A phenylalanine in a loop, close to a helix bearing a proline and a methionine, marks this site on a DUF4440 domain-containing protein from Flavobacteriaceae. The binder is an antibody Fv. All structures and binding changes here are computed, not measured.

Target: MAVSISGYSQETASADVKSQIEKNSKQMQKHMEAGNLAEFGSYFAEDAMLKLSGFAPMSGREAITAAHKPMTEQGMKLVINTEEVMDFGDYAYEIGNYEMHNKEGMKVDHGHYSTLWKKADGEWKIYRDMVSSSAGMK

Starting design: VH: EVQLVESGGGLVQPGGSLRLSCAASGFDLDFEVIHWVRQAPGKGLEWVAYIWLRFRLTSYADSVKGRFTISADTSKNTAYLQMNSLRAEDTAVYYCARYGDDPKGISGFGYWGQGTLVTVSS VL: DIQMTQSPSSLSASVGDRVTITCRASQSISNYLAWYQQKPGKAPKLLIYSASSLQSGVPSRFSGSGSGTDFTLTISSLQPEDFATYYCQQLYSSPYTFGQGTKVEIK

Structure prediction before any mutation:
Amino acid sequence: MAVSISGYSQETASADVKSQIEKNSKQMQKHMEAGNLAEFGSYFAEDAMLKLSGFAPMSGREAITAAHKPMTEQGMKLVINTEEVMDFGDYAYEIGNYEMHNKEGMKVDHGHYSTLWKKADGEWKIYRDMVSSSAGMK
Amino acid sequence: EVQLVESGGGLVQPGGSLRLSCAASGFDLDFEVIHWVRQAPGKGLEWVAYIWLRFRLTSYADSVKGRFTISADTSKNTAYLQMNSLRAEDTAVYYCARYGDDPKGISGFGYWGQGTLVTVSS
Amino acid sequence: DIQMTQSPSSLSASVGDRVTITCRASQSISNYLAWYQQKPGKAPKLLIYSASSLQSGVPSRFSGSGSGTDFTLTISSLQPEDFATYYCQQLYSSPYTFGQGTKVEIK
Repeated sequence: MAVSISGYSQETASADVKSQIEKNSKQMQKHMEAGNLAEFGSYFAEDAMLKLSGFAPMSGREAITAAHKPMTEQGMKLVINTEEVMDFGDYAYEIGNYEMHNKEGMKVDHGHYSTLWKKADGEWKIYRDMVSSSAGMK
Repeated sequence: EVQLVESGGGLVQPGGSLRLSCAASGFDLDFEVIHWVRQAPGKGLEWVAYIWLRFRLTSYADSVKGRFTISADTSKNTAYLQMNSLRAEDTAVYYCARYGDDPKGISGFGYWGQGTLVTVSS
Repeated sequence: DIQMTQSPSSLSASVGDRVTITCRASQSISNYLAWYQQKPGKAPKLLIYSASSLQSGVPSRFSGSGSGTDFTLTISSLQPEDFATYYCQQLYSSPYTFGQGTKVEIK
């Protein structure tokens, strides 16, 4: 058990977790743009669930990874901005916004998300991900 | 009930053009990937192209790249395959297809239209 | 492009026989493989997806196995309605190529 340092605050602990999650998000962005589908998918827990606006929920890393295949093949650019991270020990809850750009730089989607991360074997993996697109059907 | 209905096939001379339609019902085209698959008489299946209109993503088989363009009109819930510079080897029944409904793993093409015949002949 | 090679190209079998069709990918495709049945004049019908998952409404005598490069479709006891052509398809990367087909005929 680590000994708590006098004066260490919850803000500092939360900022450390936020930094780790932002690092993961940056790696996911790089992998999507580079066409690295398996590496992109590795950030999801094996039993993850992903819900996108207008789609049925997707269950499991394999299905979630496969659903992103067209995006990685076409070099889509995913922009993720973490707004808030709450630290719950072995879980972390993230709220943020995103944009999707095609390879020509055109924004084709944007919105907000909430993501529950799960720490397993020293690594943060996406466990539950709810994505709300602001790009309407109009 | 999910349905896909192709139309627009016919006889055309080499070098000509033809546009196929894939009318979708029972789901919103904007949220699915639509594929075109063709089958030459007496031959196997050949994947041709896909479109995911919402993200403006398309992909084409090398045999049709530069000659075929896939598009869609969400107001009509219809996908299109514009075929230009047609060749005899493009003669086939053309199907449109969509993934099945199971969210686990990659579903195969669970929904197919009836097909429309394109004959390219001088 | 990923090539999909089916074996055999055709086979003759009797009602009740166990039939095995194989499909080999030119590179690993994980489990991103589907099997289809097609009868003359009809669109293909999905049987198996994700290598081994049975499509809803497909009889349990159909099964799929394999991962990576080698895949098998098995019909445990052939029925009269199973005489058709069977195709595998990889769904790993576009172009989403099909095997050349296996025709199952009445002996």

H: and L: mark the binder's heavy and light chains, and unprefixed residues are the target's. Numbering is sequential along each chain. The starting design is the current lead until a variant improves on it.

## Trial 1

Q: A colleague expects L:L91→F with L:Y96→F to weaken binding. Do you agree?

A: Yes, predicted binding is far poorer, with no reliable pose. In CDR-L3, L:L91 grazes K69 and L:Y96 hydrogen-bonds to E73. Extra bulk at the first or the missing hydroxyl at the second could be responsible.

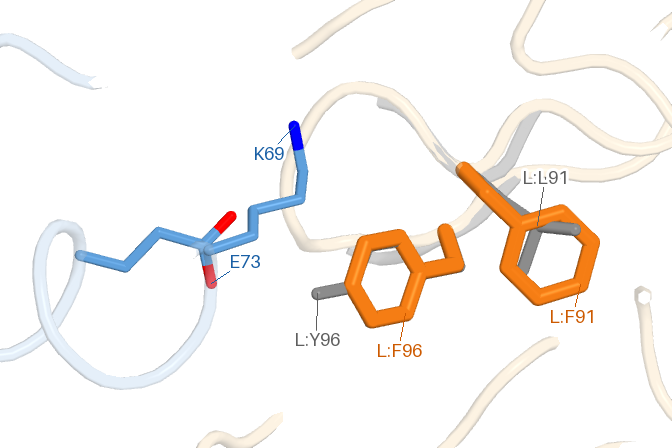
L:L91→F and L:Y96→F on the earlier pose near K69 and E73, with old side chains gray, new ones orange and target residues blue. In every panel, a dashed line is a polar contact in that particular model; a bond that most other predictions lack is treated as absent in the text.

## Trial 2

Q: After H:F55→L and L:Y32→K, does the Fv bind more or less avidly?

A: Far less avidly, according to the model, which cannot place it reliably. Two packing rings disappear together: H:F55 in CDR-H2 against M71 and D109, and L:Y32 in CDR-L1 against A66. Either loss may matter.

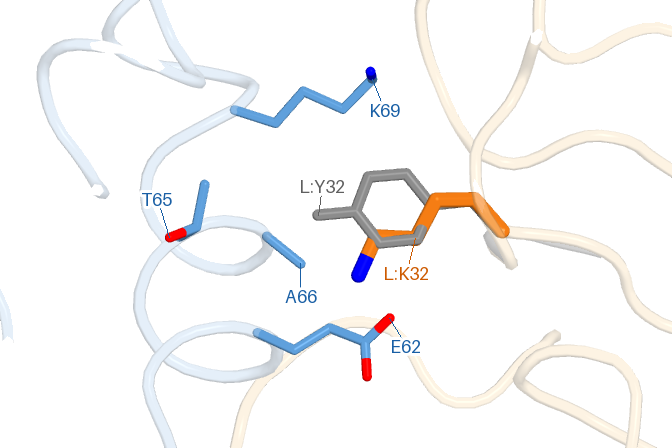
L:Y32→K on the earlier pose, near E62, A66 and K69.

## Trial 3

Q: Would H:W52→V with L:S94→N make a stronger or weaker binder?

A: Much weaker in the prediction, with no dependable pose. Valine probably cannot cover F55, P70 and M71 as the broad CDR-H2 tryptophan does. Asparagine may also disturb the hydrogen bonds from L:S94 to E73.

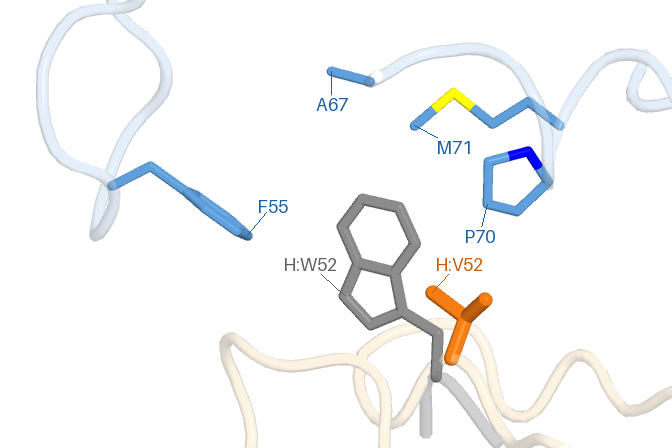
H:W52→V on the earlier pose, near F55, P70 and M71.

## Trial 4

Q: Explain briefly how H:V33→E with L:L91→S changes binding.

A: It boosts predicted binding, and both substitutions enter the current lead. L:S91 makes a backbone hydrogen bond to K69, which leucine only grazed, while H:E33 in CDR-H1 newly brushes P70. L:Y96 gains a bond to K69 as L:Y92 loses one, H:Y50 leaves P70, and L:S94 loses its side-chain bond to E73. Neither substitution can be credited alone.

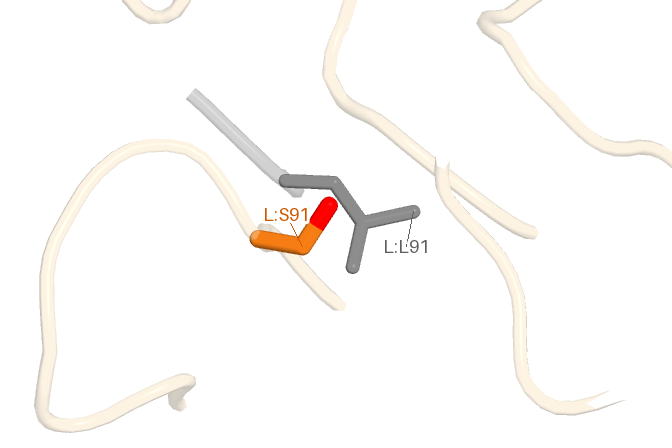
L:L91→S, with no target residue near enough to draw.

## Trial 5

Q: If H:L57→I and L:S94→R were made, would binding suffer?

A: Yes, predicted binding suffers badly, and the pose becomes uncertain. H:L57 in CDR-H2 nestles among P70, M71, Q74 and M76, where isoleucine's different branching may fit poorly. Arginine could complement E73 in charge but may be too large.

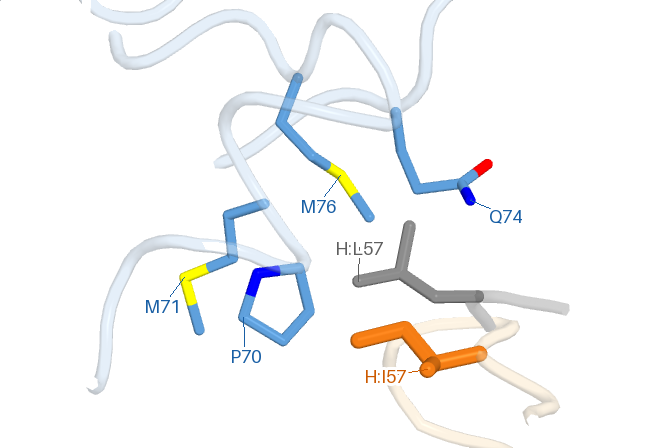
H:L57→I among P70, M71, Q74 and M76.

## Trial 6

Q: Is my colleague right that H:D30→E with H:K104→V binds more poorly than the current lead?

A: No, it is predicted to bind more strongly, and both substitutions carry forward. In CDR-H3, valine rests against A56 and M58, where lysine had no lasting contact. This nonpolar packing is a plausible cause, since neither acid at H:30 engages the target, but the pair is not separated.

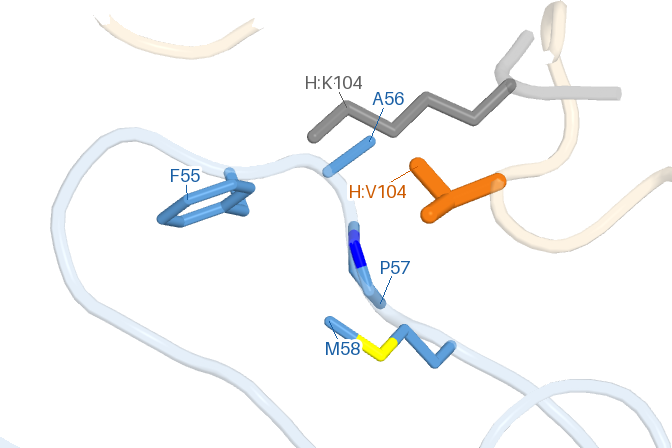
H:K104→V beside A56, P57 and M58.

## Trial 7

Q: After H:R54→F and H:Y99→G, is binding more or less avid?

A: Apparently neither; modelled binding looks unchanged, so the current lead stays. Phenylalanine lies against F55 and D109 but forfeits arginine's salt bridge to D109 and hydrogen bond to S133. Glycine drops a faint K69 contact, and H:V104 leaves M58. A new salt bridge from H:E30 to K138 and H:I106 packing against A66 may compensate.

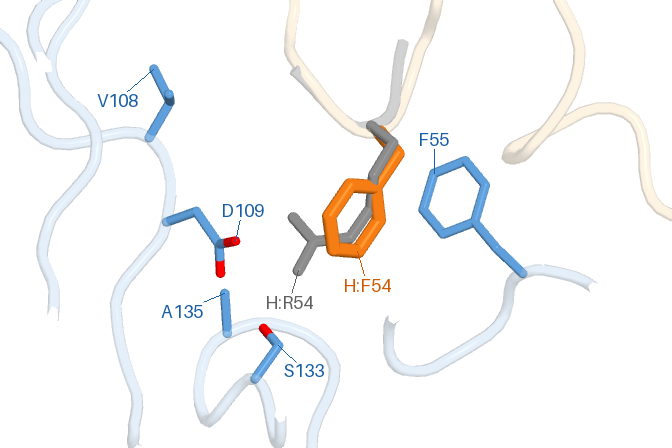
H:R54→F near F55, D109 and S133.

## Trial 8

Q: With L:Y92→S and L:Y96→K, would you call the binder stronger or weaker?

A: Neither; predicted binding is comparable, and the pair is set aside. L:92 still only skims K69. Lysine trades tyrosine's hydrogen bond to K69 for a salt bridge with E73, perhaps an even exchange. H:I106 gains A66, while H:L57 loses M71 and H:V104 loses M58.

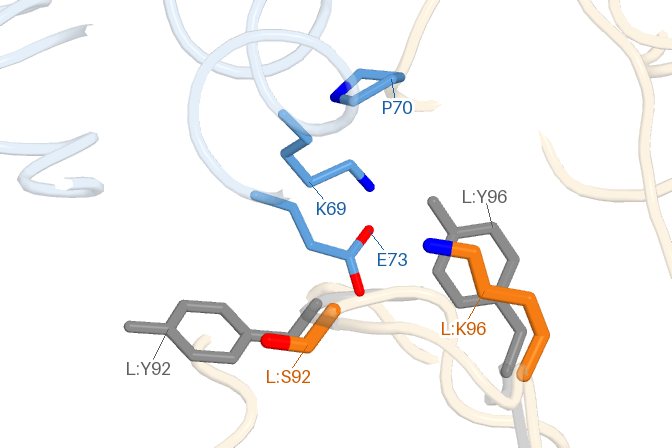
L:Y92→S and L:Y96→K near K69, P70 and E73.

## Trial 9

Q: What do H:F55→Q and L:S93→G do to binding?

A: They erode predicted binding severely, leaving no trustworthy pose. Polar glutamine seems a poor replacement for a ring lying against F55 and M71. L:S93 hardly reaches E73, though glycine could loosen CDR-L3.

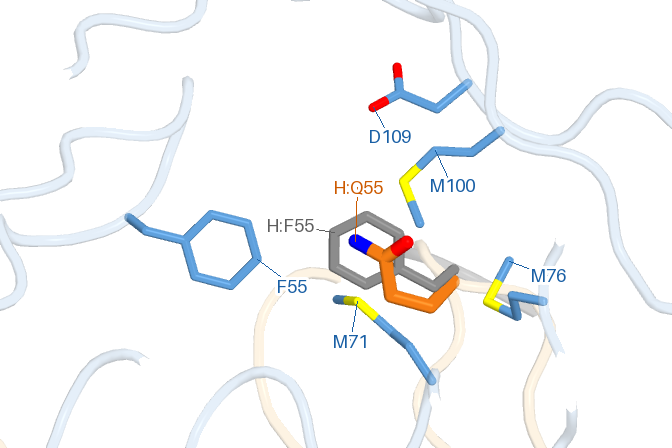
H:F55→Q on the earlier pose, near F55, M71 and M100.

## Trial 10

Q: Would binding suffer under H:F55→L and L:S94→D?

A: Yes, computed binding falls sharply, with no convincing pose. Leucine stays hydrophobic but lacks the flat face that meets F55 and M71. Aspartate also puts a negative charge near E73, which may repel it.

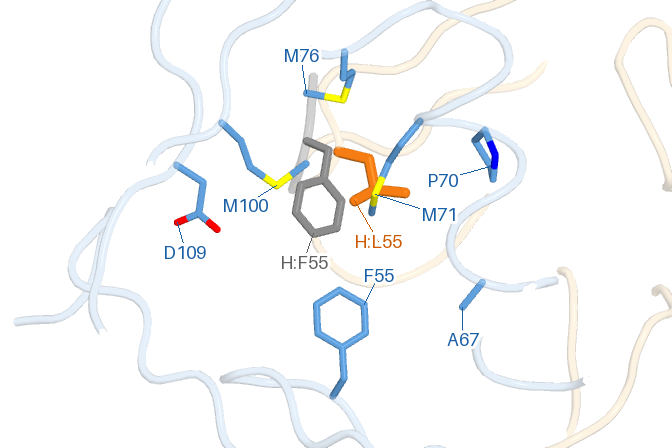
H:F55→L on the earlier pose, near F55, M71 and M76.

## Trial 11

Q: My colleague thinks H:R56→F with L:N31→R weakens binding. What is your opinion?

A: Predicted binding is comparable, and the current lead stays. In CDR-H2, phenylalanine keeps arginine's contact with V108 but loses M106. In CDR-L1, the new arginine turns a hydrogen bond with E62 into a salt bridge. These effects may be small or may cancel.

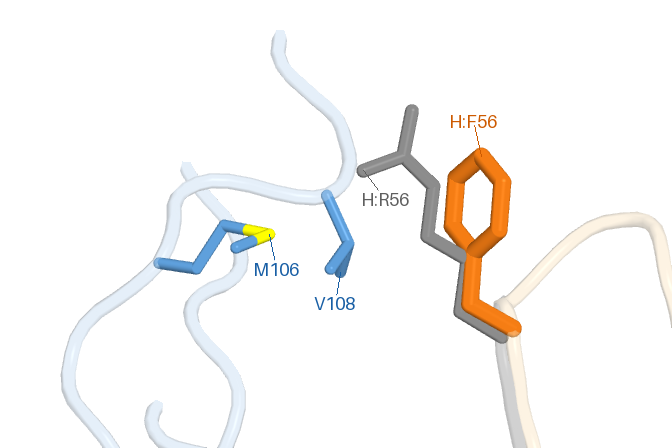
H:R56→F beside M106 and V108.

## Trial 12

Q: Following H:V104→P and L:S91→L, is the target held more or less avidly?

A: More avidly, the model suggests, and both substitutions join the current lead. Proline gives up A56 and M58 and just brushes A63, while the restored leucine keeps the backbone bond to K69. H:I106 now meets A66 and L:S94 regains its side-chain bond to E73, though L:Y96 loses its bond to K69. Proline may favorably stiffen CDR-H3, but the contacts do not settle the cause.

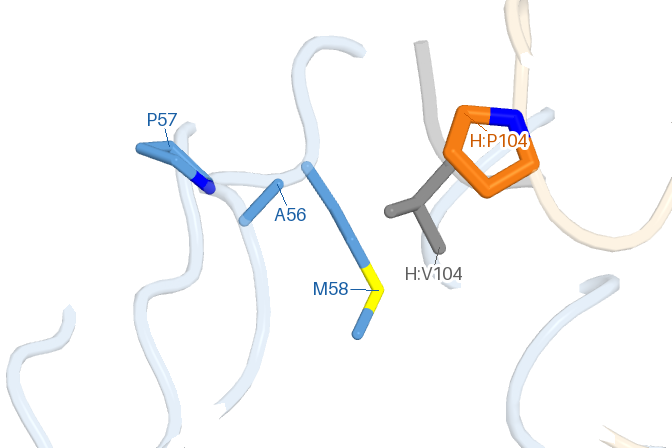
H:V104→P near A56, P57 and M58.

## Trial 13

Q: Do H:L57→D and L:Y92→I give a stronger or weaker binder?

A: A far weaker one is predicted, without a reliable pose. Aspartate brings charge into leucine's largely nonpolar niche among P70, M71, Q74 and M76, which is probably costly. L:Y92 only skims K69, but its replacement may contribute.

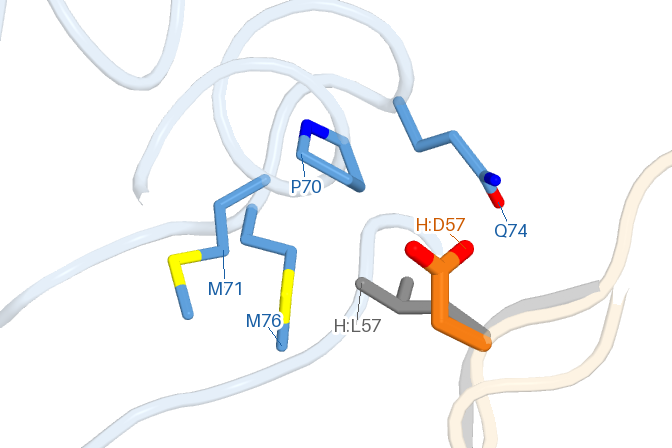
H:L57→D on the earlier pose, among P70, M71, Q74 and M76.

## Trial 14

Q: Briefly, how do H:F31→M and H:L57→Y alter binding?

A: They greatly erode modelled binding, and the pose is uncertain. Tyrosine may be too large for leucine's niche beside M71 and M76. In CDR-H1, flexible methionine may not reproduce the ring's packing against G54 and F55.

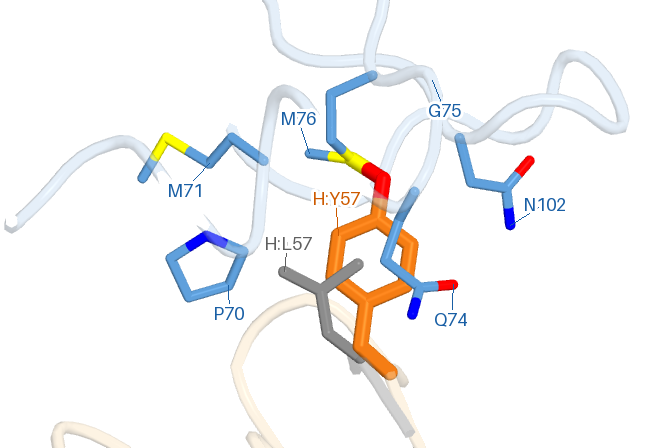
H:L57→Y near P70, M71, Q74 and M76.

## Trial 15

Q: If H:F55→L and H:S107→T were made, would binding suffer?

A: Yes, predicted binding suffers greatly. Phenylalanine spans F55, M71 and M100, whereas leucine reaches only M71. H:R54 also loses F55, and H:L57 loses M71. Neither residue at H:107 steadily touches the target, so the missing ring is the likelier cause.

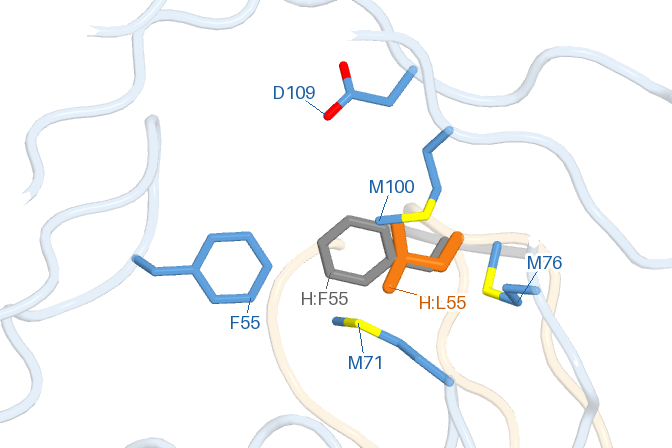
H:F55→L near F55, M71 and M100.

## Trial 16

Q: Is it true, as a colleague suspects, that L:L91→Q with L:S94→T binds more poorly?

A: No, predicted binding is comparable, and the current lead stands. Glutamine keeps the bond to K69, which uses the backbone. Threonine, small and hydroxyl-bearing like serine, preserves the hydrogen bonds to E73 and adds packing there, with no evident net gain.

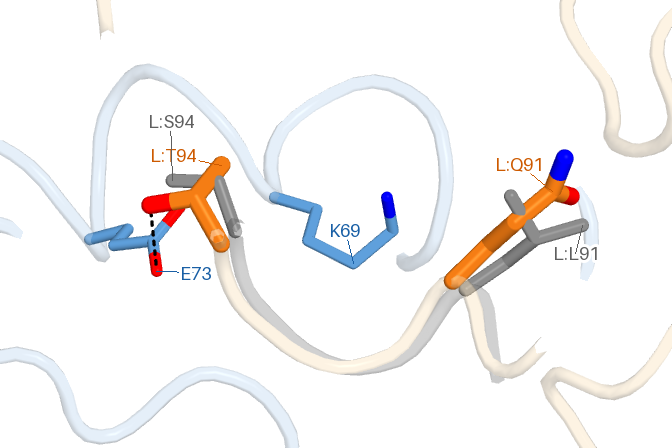
L:L91→Q and L:S94→T near K69 and E73.

## What the predictions favor

The best design comes from trial 12 and is predicted to bind far better than the start. It carries H:D30→E, H:V33→E and H:K104→P, with L:91 back to leucine.

Final design: VH: EVQLVESGGGLVQPGGSLRLSCAASGFDLEFEEIHWVRQAPGKGLEWVAYIWLRFRLTSYADSVKGRFTISADTSKNTAYLQMNSLRAEDTAVYYCARYGDDPPGISGFGYWGQGTLVTVSS VL: DIQMTQSPSSLSASVGDRVTITCRASQSISNYLAWYQQKPGKAPKLLIYSASSLQSGVPSRFSGSGSGTDFTLTISSLQPEDFATYYCQQLYSSPYTFGQGTKVEIK

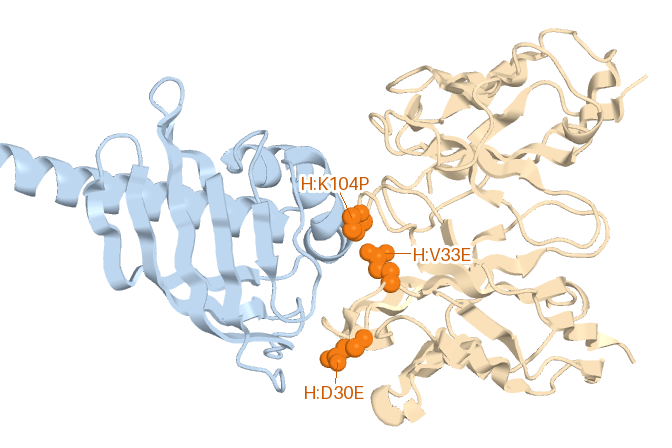
The final complex, with the target pale blue, the binder pale orange and side chains that differ from the start as orange spheres.

The predictions favor a hydrophobic CDR-H2 core over F55, P70 and M71: aromatic rings at H:52 and H:55, and leucine at H:57. Around it, H:F31 covers G54 and F55, L:Y32 and H:I106 meet A66, and L:91 bonds to K69 through the backbone. A small hydroxyl side chain at L:94 suits E73, and proline at H:104 accompanies the best result. H:54, H:56, L:31 and L:96 appear more tolerant when the replacement still makes contact.

Because substitutions come in pairs, these preferences are inferences. They argue against shrinking the core rings, putting polar residues in that core, reshaping H:L57, or placing bulk or charge at L:94.